The target was a TIGR03618 family F420-dependent PPOX class oxidoreductase from Actinomycetes.

Target sequence: MSVEFTAAVASILDAPEFATLATLQPDGQPQLSVVWLARDGDDLLMSTVKGRQKHRNLGRDPRATVLVYPKANPYSYVEVRGTVTMTEEGGRELIDRLNLQYTGGDRYTMDDGSDNVRVVIRLTPSKVIAL

Starting nanobody, numbered sequentially: QVQLVESGGALVQPGGSLRLSCAASGFTTPMKVMRWYRQAPGKEREWVAGMSVVLGIKSYEDSVKGRFTISRDDARNTVYLQMNSLKPEDTAVYYCNVYSGRDYWGQGTQVTVSS

Co-folded model of the target and the binder:
Amino acid sequence: MSVEFTAAVASILDAPEFATLATLQPDGQPQLSVVWLARDGDDLLMSTVKGRQKHRNLGRDPRATVLVYPKANPYSYVEVRGTVTMTEEGGRELIDRLNLQYTGGDRYTMDDGSDNVRVVIRLTPSKVIAL
Amino acid sequence: QVQLVESGGALVQPGGSLRLSCAASGFTTPMKVMRWYRQAPGKEREWVAGMSVVLGIKSYEDSVKGRFTISRDDARNTVYLQMNSLKPEDTAVYYCNVYSGRDYWGQGTQVTVSS
Repeated sequence: MSVEFTAAVASILDAPEFATLATLQPDGQPQLSVVWLARDGDDLLMSTVKGRQKHRNLGRDPRATVLVYPKANPYSYVEVRGTVTMTEEGGRELIDRLNLQYTGGDRYTMDDGSDNVRVVIRLTPSKVIAL
Repeated sequence: QVQLVESGGALVQPGGSLRLSCAASGFTTPMKVMRWYRQAPGKEREWVAGMSVVLGIKSYEDSVKGRFTISRDDARNTVYLQMNSLKPEDTAVYYCNVYSGRDYWGQGTQVTVSS
């Protein structure tokens, strides 16, 4: 099944809005977290830190679902299902890009002084559901 | 069509103040993330300040902290940069930027700090 975002869906994905990422725990229970979202063509990019629960979950089972909607009209939501690849390469660049998009600030500073390793989550969509 | 128009750039002596304005039109939703950049002769454009209305955050490049203030007037659909204690190294073309699904840029306004 090929996926291409319509203009209406792309508008919501690019806004920016806060997104919910669902990953799968070892027992199959969904684990949810709030993430910042960017697009790379038809792929979705998100940032995590190596060793966090969502990072461990996606390393074991790459299936993921993203839900995003405009705060002003939550019934105009978009669900994106797909599979994830992850890389540390570009992790610093991505979190700075997301920081600029969501906060207006040039550099993400909340990792300063930590051993955090930023990881790029790339979701390749297999299905898009919009209402 | 979206349009950003900066104004307020001038020649000013060191220690002086200026207020830059960025009038926005054509946006169909309220502006949420706004920034100022500047470009000095022979240099790349650099980020100066940014703000997010939703997150209630403002941030500044280190060399302008305490001297510059970004703000907006939603009723007038305008973004401001108040610049105090101006220095010769602040000389540049200043650009307004609004992010709304993509980056929108103004044409710039010249600030010159010289005696």

Every structure and binding effect described here was predicted by computation, not measured.

## Mutant 1: S52→G

The S52→G mutation in the binder's CDR2 seemed to hurt predicted binding badly. Serine had hydrogen-bonded to the backbone of target Y102 and rested against T103. Glycine has no side chain for either job, which may explain why the binder could no longer be placed reliably. The starting design remained the parent sequence.

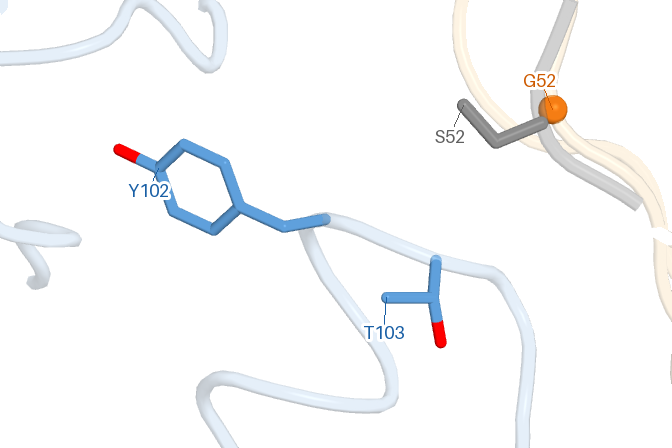
S52→G laid onto the parent's pose near target Y102 and T103, with the old side chain gray, the new orange and target residues blue. The close-ups each come from a single predicted structure, whose polar contacts are dashed; the text goes by what most predictions agree on, which may be fewer bonds.

## Mutant 2: R35→W and Y99→F

Versus the parent sequence, R35→W with Y99→F was predicted to bind far worse, and both were dropped. In CDR1, R35 had hydrogen-bonded to the backbone of target L100 and touched G104. In CDR3, Y99 had bonded to the backbone of target D14 and lain against P16 and Q101. No dependable complex emerged. Losing those polar groups was a plausible cause, as was tryptophan's bulk, but neither mutation was tested alone.

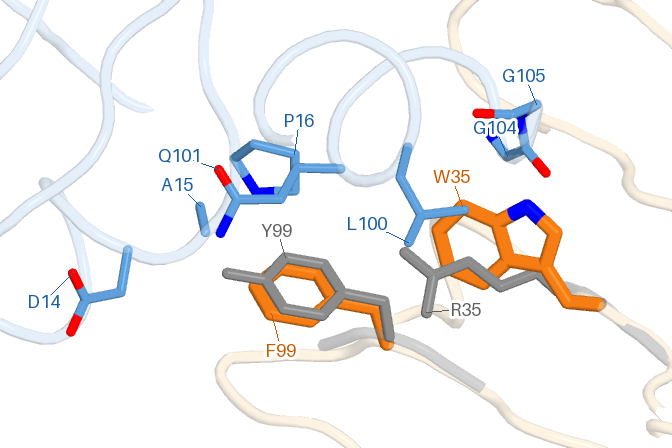
R35→W and Y99→F laid onto the parent's pose, near target D14, P16, L100, Q101 and G104.

## Mutant 3: V33→A, G50→F and G101→K

Computationally, the binder carrying V33→A, G50→F and G101→K bound very unfavorably compared with the parent sequence, which was retained. The original residues had only grazed the target: V33 along L100 to G104, G50 at T103 and G104, and G101 at D14 and A15. The mutant had no convincing placement. A ring at position 50 may have crowded the target, though the three effects could not be separated.

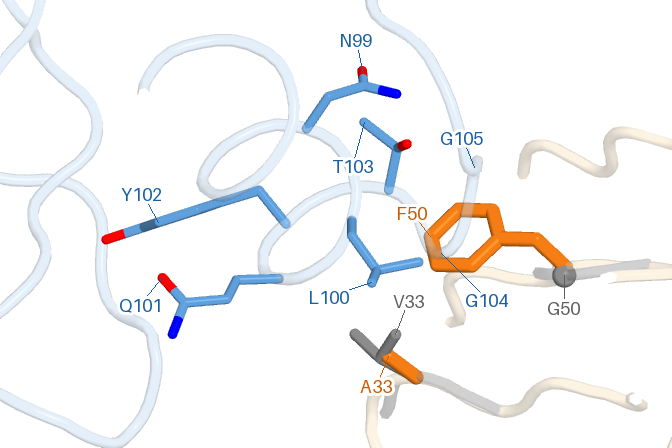
V33→A and G50→F superimposed on the parent's pose beside target N99 to G105.

## Mutant 4: L55→V

With L55→V, the binder was expected to bind more tightly. This CDR2 leucine had packed against target F18 and T103, whereas valine lay against Y102 and T103. The shorter, branched side chain probably fitted this partly aromatic surface better while staying nonpolar. The mutant became the parent sequence.

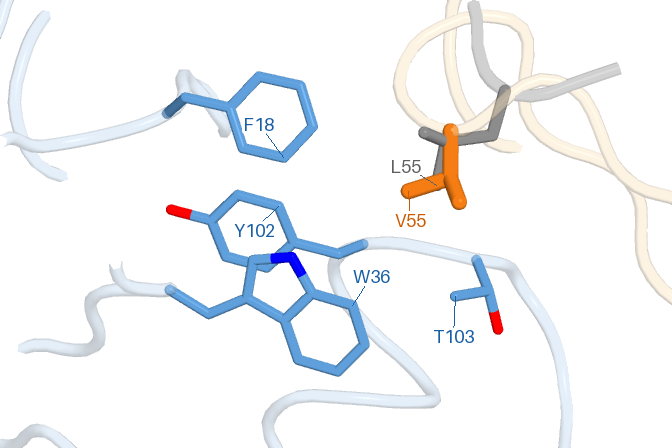
L55→V with target F18, W36, Y102 and T103.

## Mutant 5: V33→I, S52→R and S100→G

Together, V33→I, S52→R and S100→G appeared to damage modelled binding severely, and none was kept. The binder adopted a different pose, in which I33 met target M110 instead of the P16 and Q101 that valine had touched. R52 found no lasting partner to replace serine's bond to target Y102, and G100 in CDR3 lost a faint contact with target A15. Larger residues at 33 and 52 may not have fitted the original arrangement.

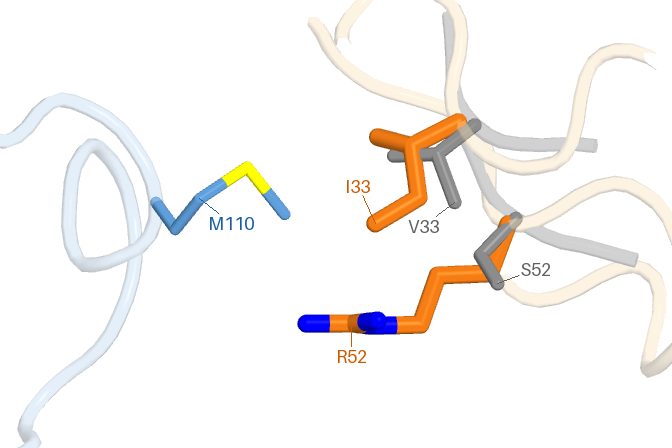
V33→I and S52→R with target M110, the old binder laid onto the new pose.

## Mutant 6: V33→A

Against the parent sequence, V33→A alone was predicted to bind much worse and was set aside. Valine in CDR1 had packed against target P16 and Q101, and with alanine the binder's position became uncertain. Removing two methyl groups presumably left a gap that this version of the binder could not close.

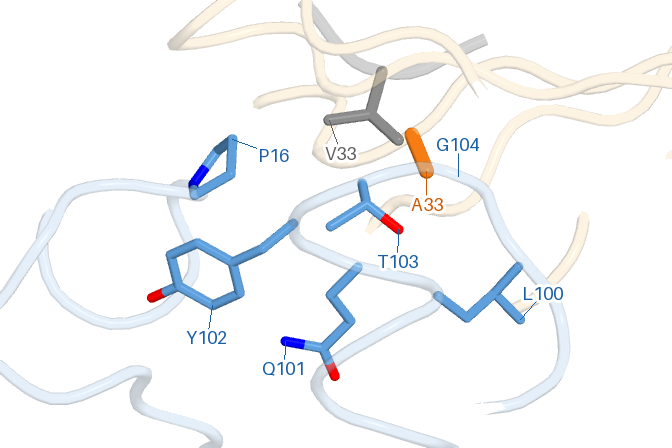
V33→A with target P16 and L100 to G104.

## Mutant 7: K58→T

In the calculations, the binder carrying K58→T bound comparably to the parent sequence. Neither lysine nor threonine at this CDR2 position kept a steady contact with the target, which probably explained why losing the charge mattered so little. K58 stayed.

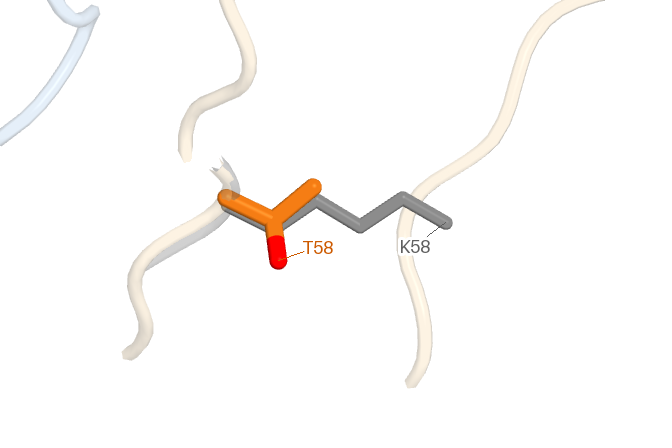
K58→T, with no target residue near enough to draw.

## Mutant 8: G101→N and D103→S

With G101→N and D103→S in CDR3, tighter binding was expected, and both entered the parent sequence. Binder G101 had made a backbone-to-backbone hydrogen bond with target A15. Asparagine instead hydrogen-bonded to target S11 and packed against S11 and D14, polar neighbors well suited to an amide. Binder V54 also gained contact with target P16.

Binder position 103 had no persistent contact before or after. That made N101 the more visible explanation, but removing the aspartate's charge could also have contributed.

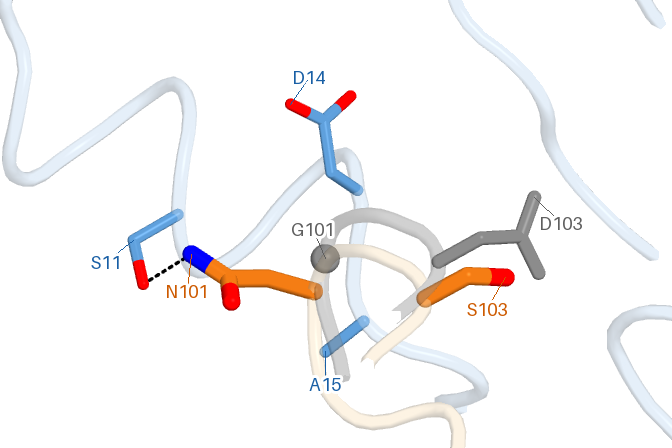
G101→N and D103→S with target S11, D14 and A15.

## Mutant 9: V33→A, M34→V and S52→G

The combination of V33→A, M34→V and S52→G seemed to help predicted binding, and all three were carried forward. Position 33 gave up its packing on target P16, and position 52 its bond to the target Y102 backbone. A33 and G52 only brushed the target within L100 to G104, while V34 grazed G104 where methionine had made no lasting contact.

The pose shifted, however. Binder R35 exchanged its bond to the target L100 backbone for a salt bridge with D106, and framework Y37 gained a hydrogen bond and packing with the same aspartate. Binder K32 lost its salt bridge to target E17, and V54 its contact with target F18.

V33→A and S52→G had each been very damaging alone. Shrinking both perhaps let the binder settle into a position that neither allowed separately, although M34→V or the mutations kept since those tests might also have been necessary.

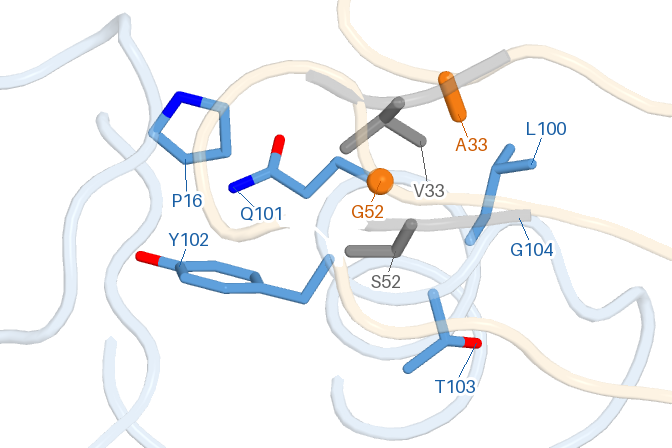
V33→A and S52→G with target P16 and L100 to G104.

## Mutant 10: V55→T

Relative to the new parent sequence, V55→T was computed to bind worse and was not kept. Valine had packed against target E17, F18 and Y102. Threonine retained the two aromatic contacts and added a hydrogen bond to the Y102 backbone, but lost E17, while binder V54 lost target A15. Since the side chains are similar in shape, the new bond probably failed to repay the lost packing and the cost of taking a hydroxyl out of water.

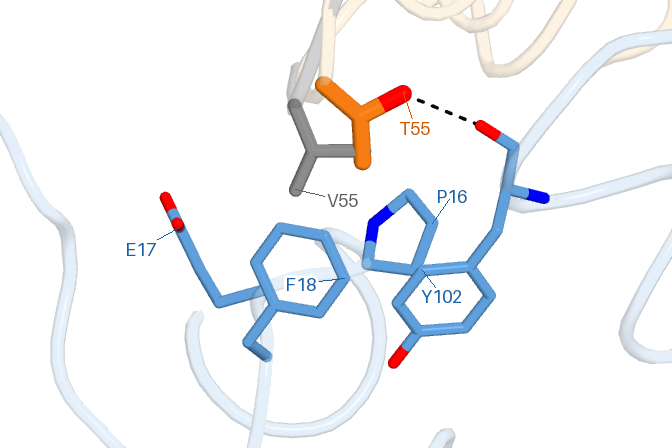
V55→T with target P16, E17, F18 and Y102.

## Mutant 11: G50→H

As modelled, the binder carrying G50→H bound far less favorably than the parent sequence. Glycine in CDR2 had sat just within reach of target T103 and G104, and histidine yielded no trustworthy pose. There was probably no room for a ring, a reading consistent with the earlier mutant containing G50→F. Glycine was retained.

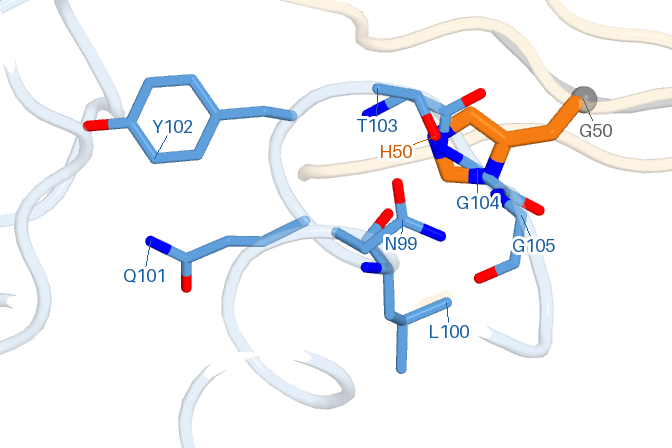
G50→H laid onto the parent's pose beside target N99 to G105.

## Mutant 12: Y99→E

With Y99→E, the binder was expected to bind less tightly, so tyrosine stayed. Both side chains packed against target L100, and the contacts alone did not explain the difference. A charged carboxylate may simply have been a poorer neighbor for leucine than an aromatic ring.

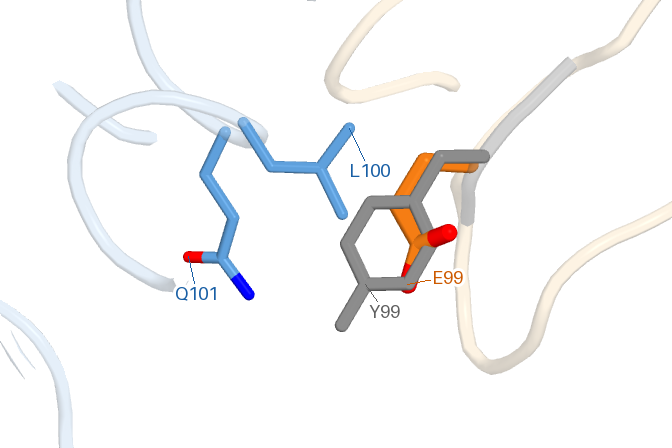
Y99→E with target L100 and Q101.

## Mutant 13: V55→N

The V55→N mutation appeared to weaken predicted binding and was discarded. Asparagine kept valine's contact with target F18 and hydrogen-bonded to the Y102 backbone, but no longer packed against E17 or Y102. Binder R35 gained a bond to the backbone of target G104. As with threonine, extra hydrogen bonding apparently could not replace a close nonpolar fit.

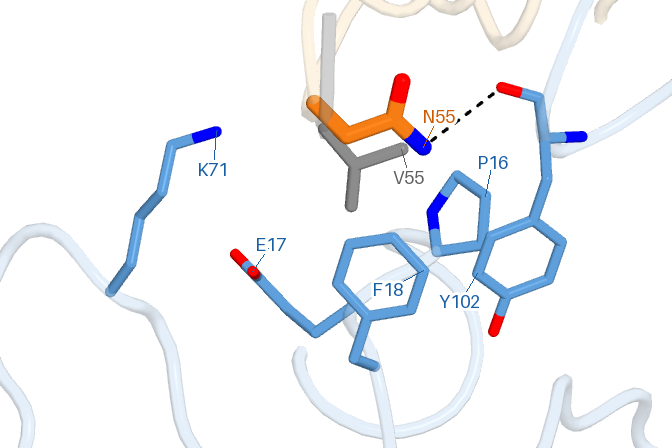
V55→N with target P16, E17, F18, K71 and Y102.

## Mutant 14: A33→N and S59→T

Versus the parent sequence, A33→N with S59→T was predicted to bind far worse, and neither was adopted. A33 had lightly touched target L100, Q101 and G104, while S59 in CDR2 had hydrogen-bonded to the target T103 backbone. The mutant could not be positioned with confidence. Asparagine may have overfilled a tight space, or threonine's added methyl may have disturbed that bond.

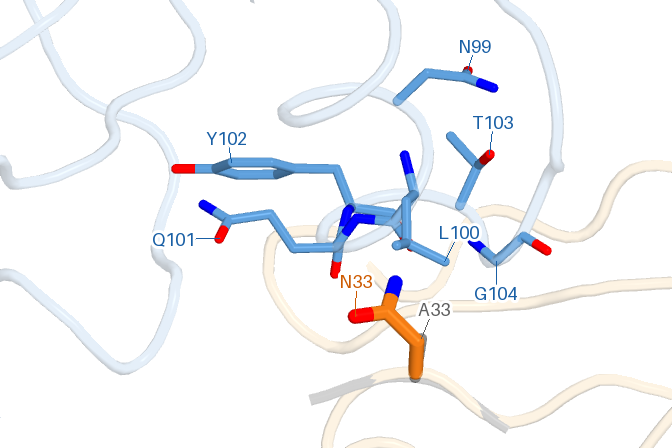
A33→N superimposed on the parent's pose beside target N99 to G104.

## Mutant 15: G52→Y

Computationally, the binder carrying G52→Y bound very poorly compared with the parent sequence, which stayed unchanged. Glycine had skimmed target Q101 to G104, and with tyrosine no reliable complex was found. A large ring most likely blocked the close approach of CDR2 to this stretch.

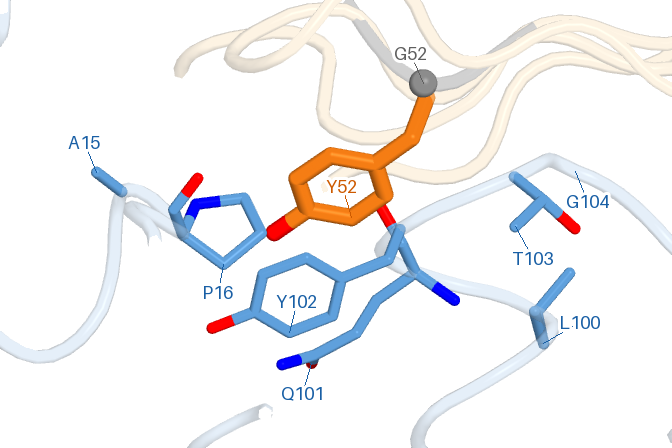
G52→Y laid onto the parent's pose near target A15, P16 and L100 to G104.

## What the predictions favored

The best design was mutant 9, which carried V33→A, M34→V, S52→G, L55→V, G101→N and D103→S. It was predicted to bind far better than the starting nanobody, with a confidently modelled interface.

Final sequence: QVQLVESGGALVQPGGSLRLSCAASGFTTPMKAVRWYRQAPGKEREWVAGMGVVVGIKSYEDSVKGRFTISRDDARNTVYLQMNSLKPEDTAVYYCNVYSNRSYWGQGTQVTVSS

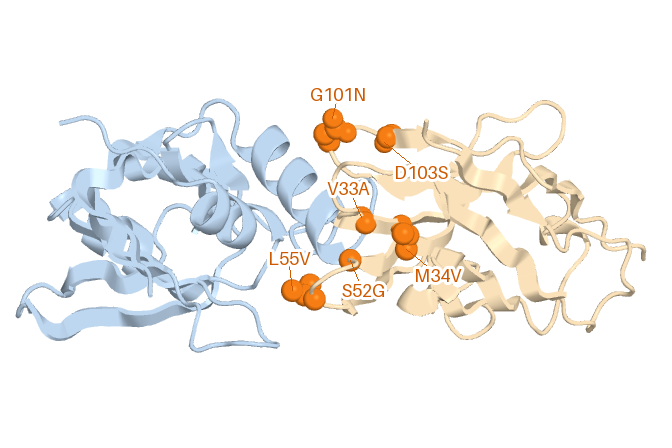
The final complex, with the target pale blue, the binder pale orange and side chains that differ from the start as orange spheres.

The predictions favored a binder that gripped the target's helix end and loop from L100 to D106, largely through polar contacts. Binder R35 supplied a positive charge and Y37 a hydrogen bond for target D106. Framework W47 bonded to the backbone of target G104 and packed against G105 and D106, while binder S59 and the M51 backbone bonded to the backbone of target T103. None of these positions was mutated alone, so their importance was inferred from the modelled structure.

Alongside that grip, the predictions favored hydrophobic packing. Binder V54, V55 and I57 together covered target A15 to F18, Y102 and T103, with K32 against target P16 and Q101 and Y99 against target L100. Valine was preferred over leucine, threonine and asparagine at 55, and tyrosine over glutamate at 99. Binder N101 and S103 were favored as a pair, although neither was among the final interface's main contacts.

The best predicted fit had small residues at binder positions 33, 50 and 52, but A33 and G52 were favored only when introduced together, alongside V34. The predictions argued against shrinking just one of that pair, adding bulk at 33, 50 or 52, or trading the nonpolar packing at 55 for a hydrogen bond.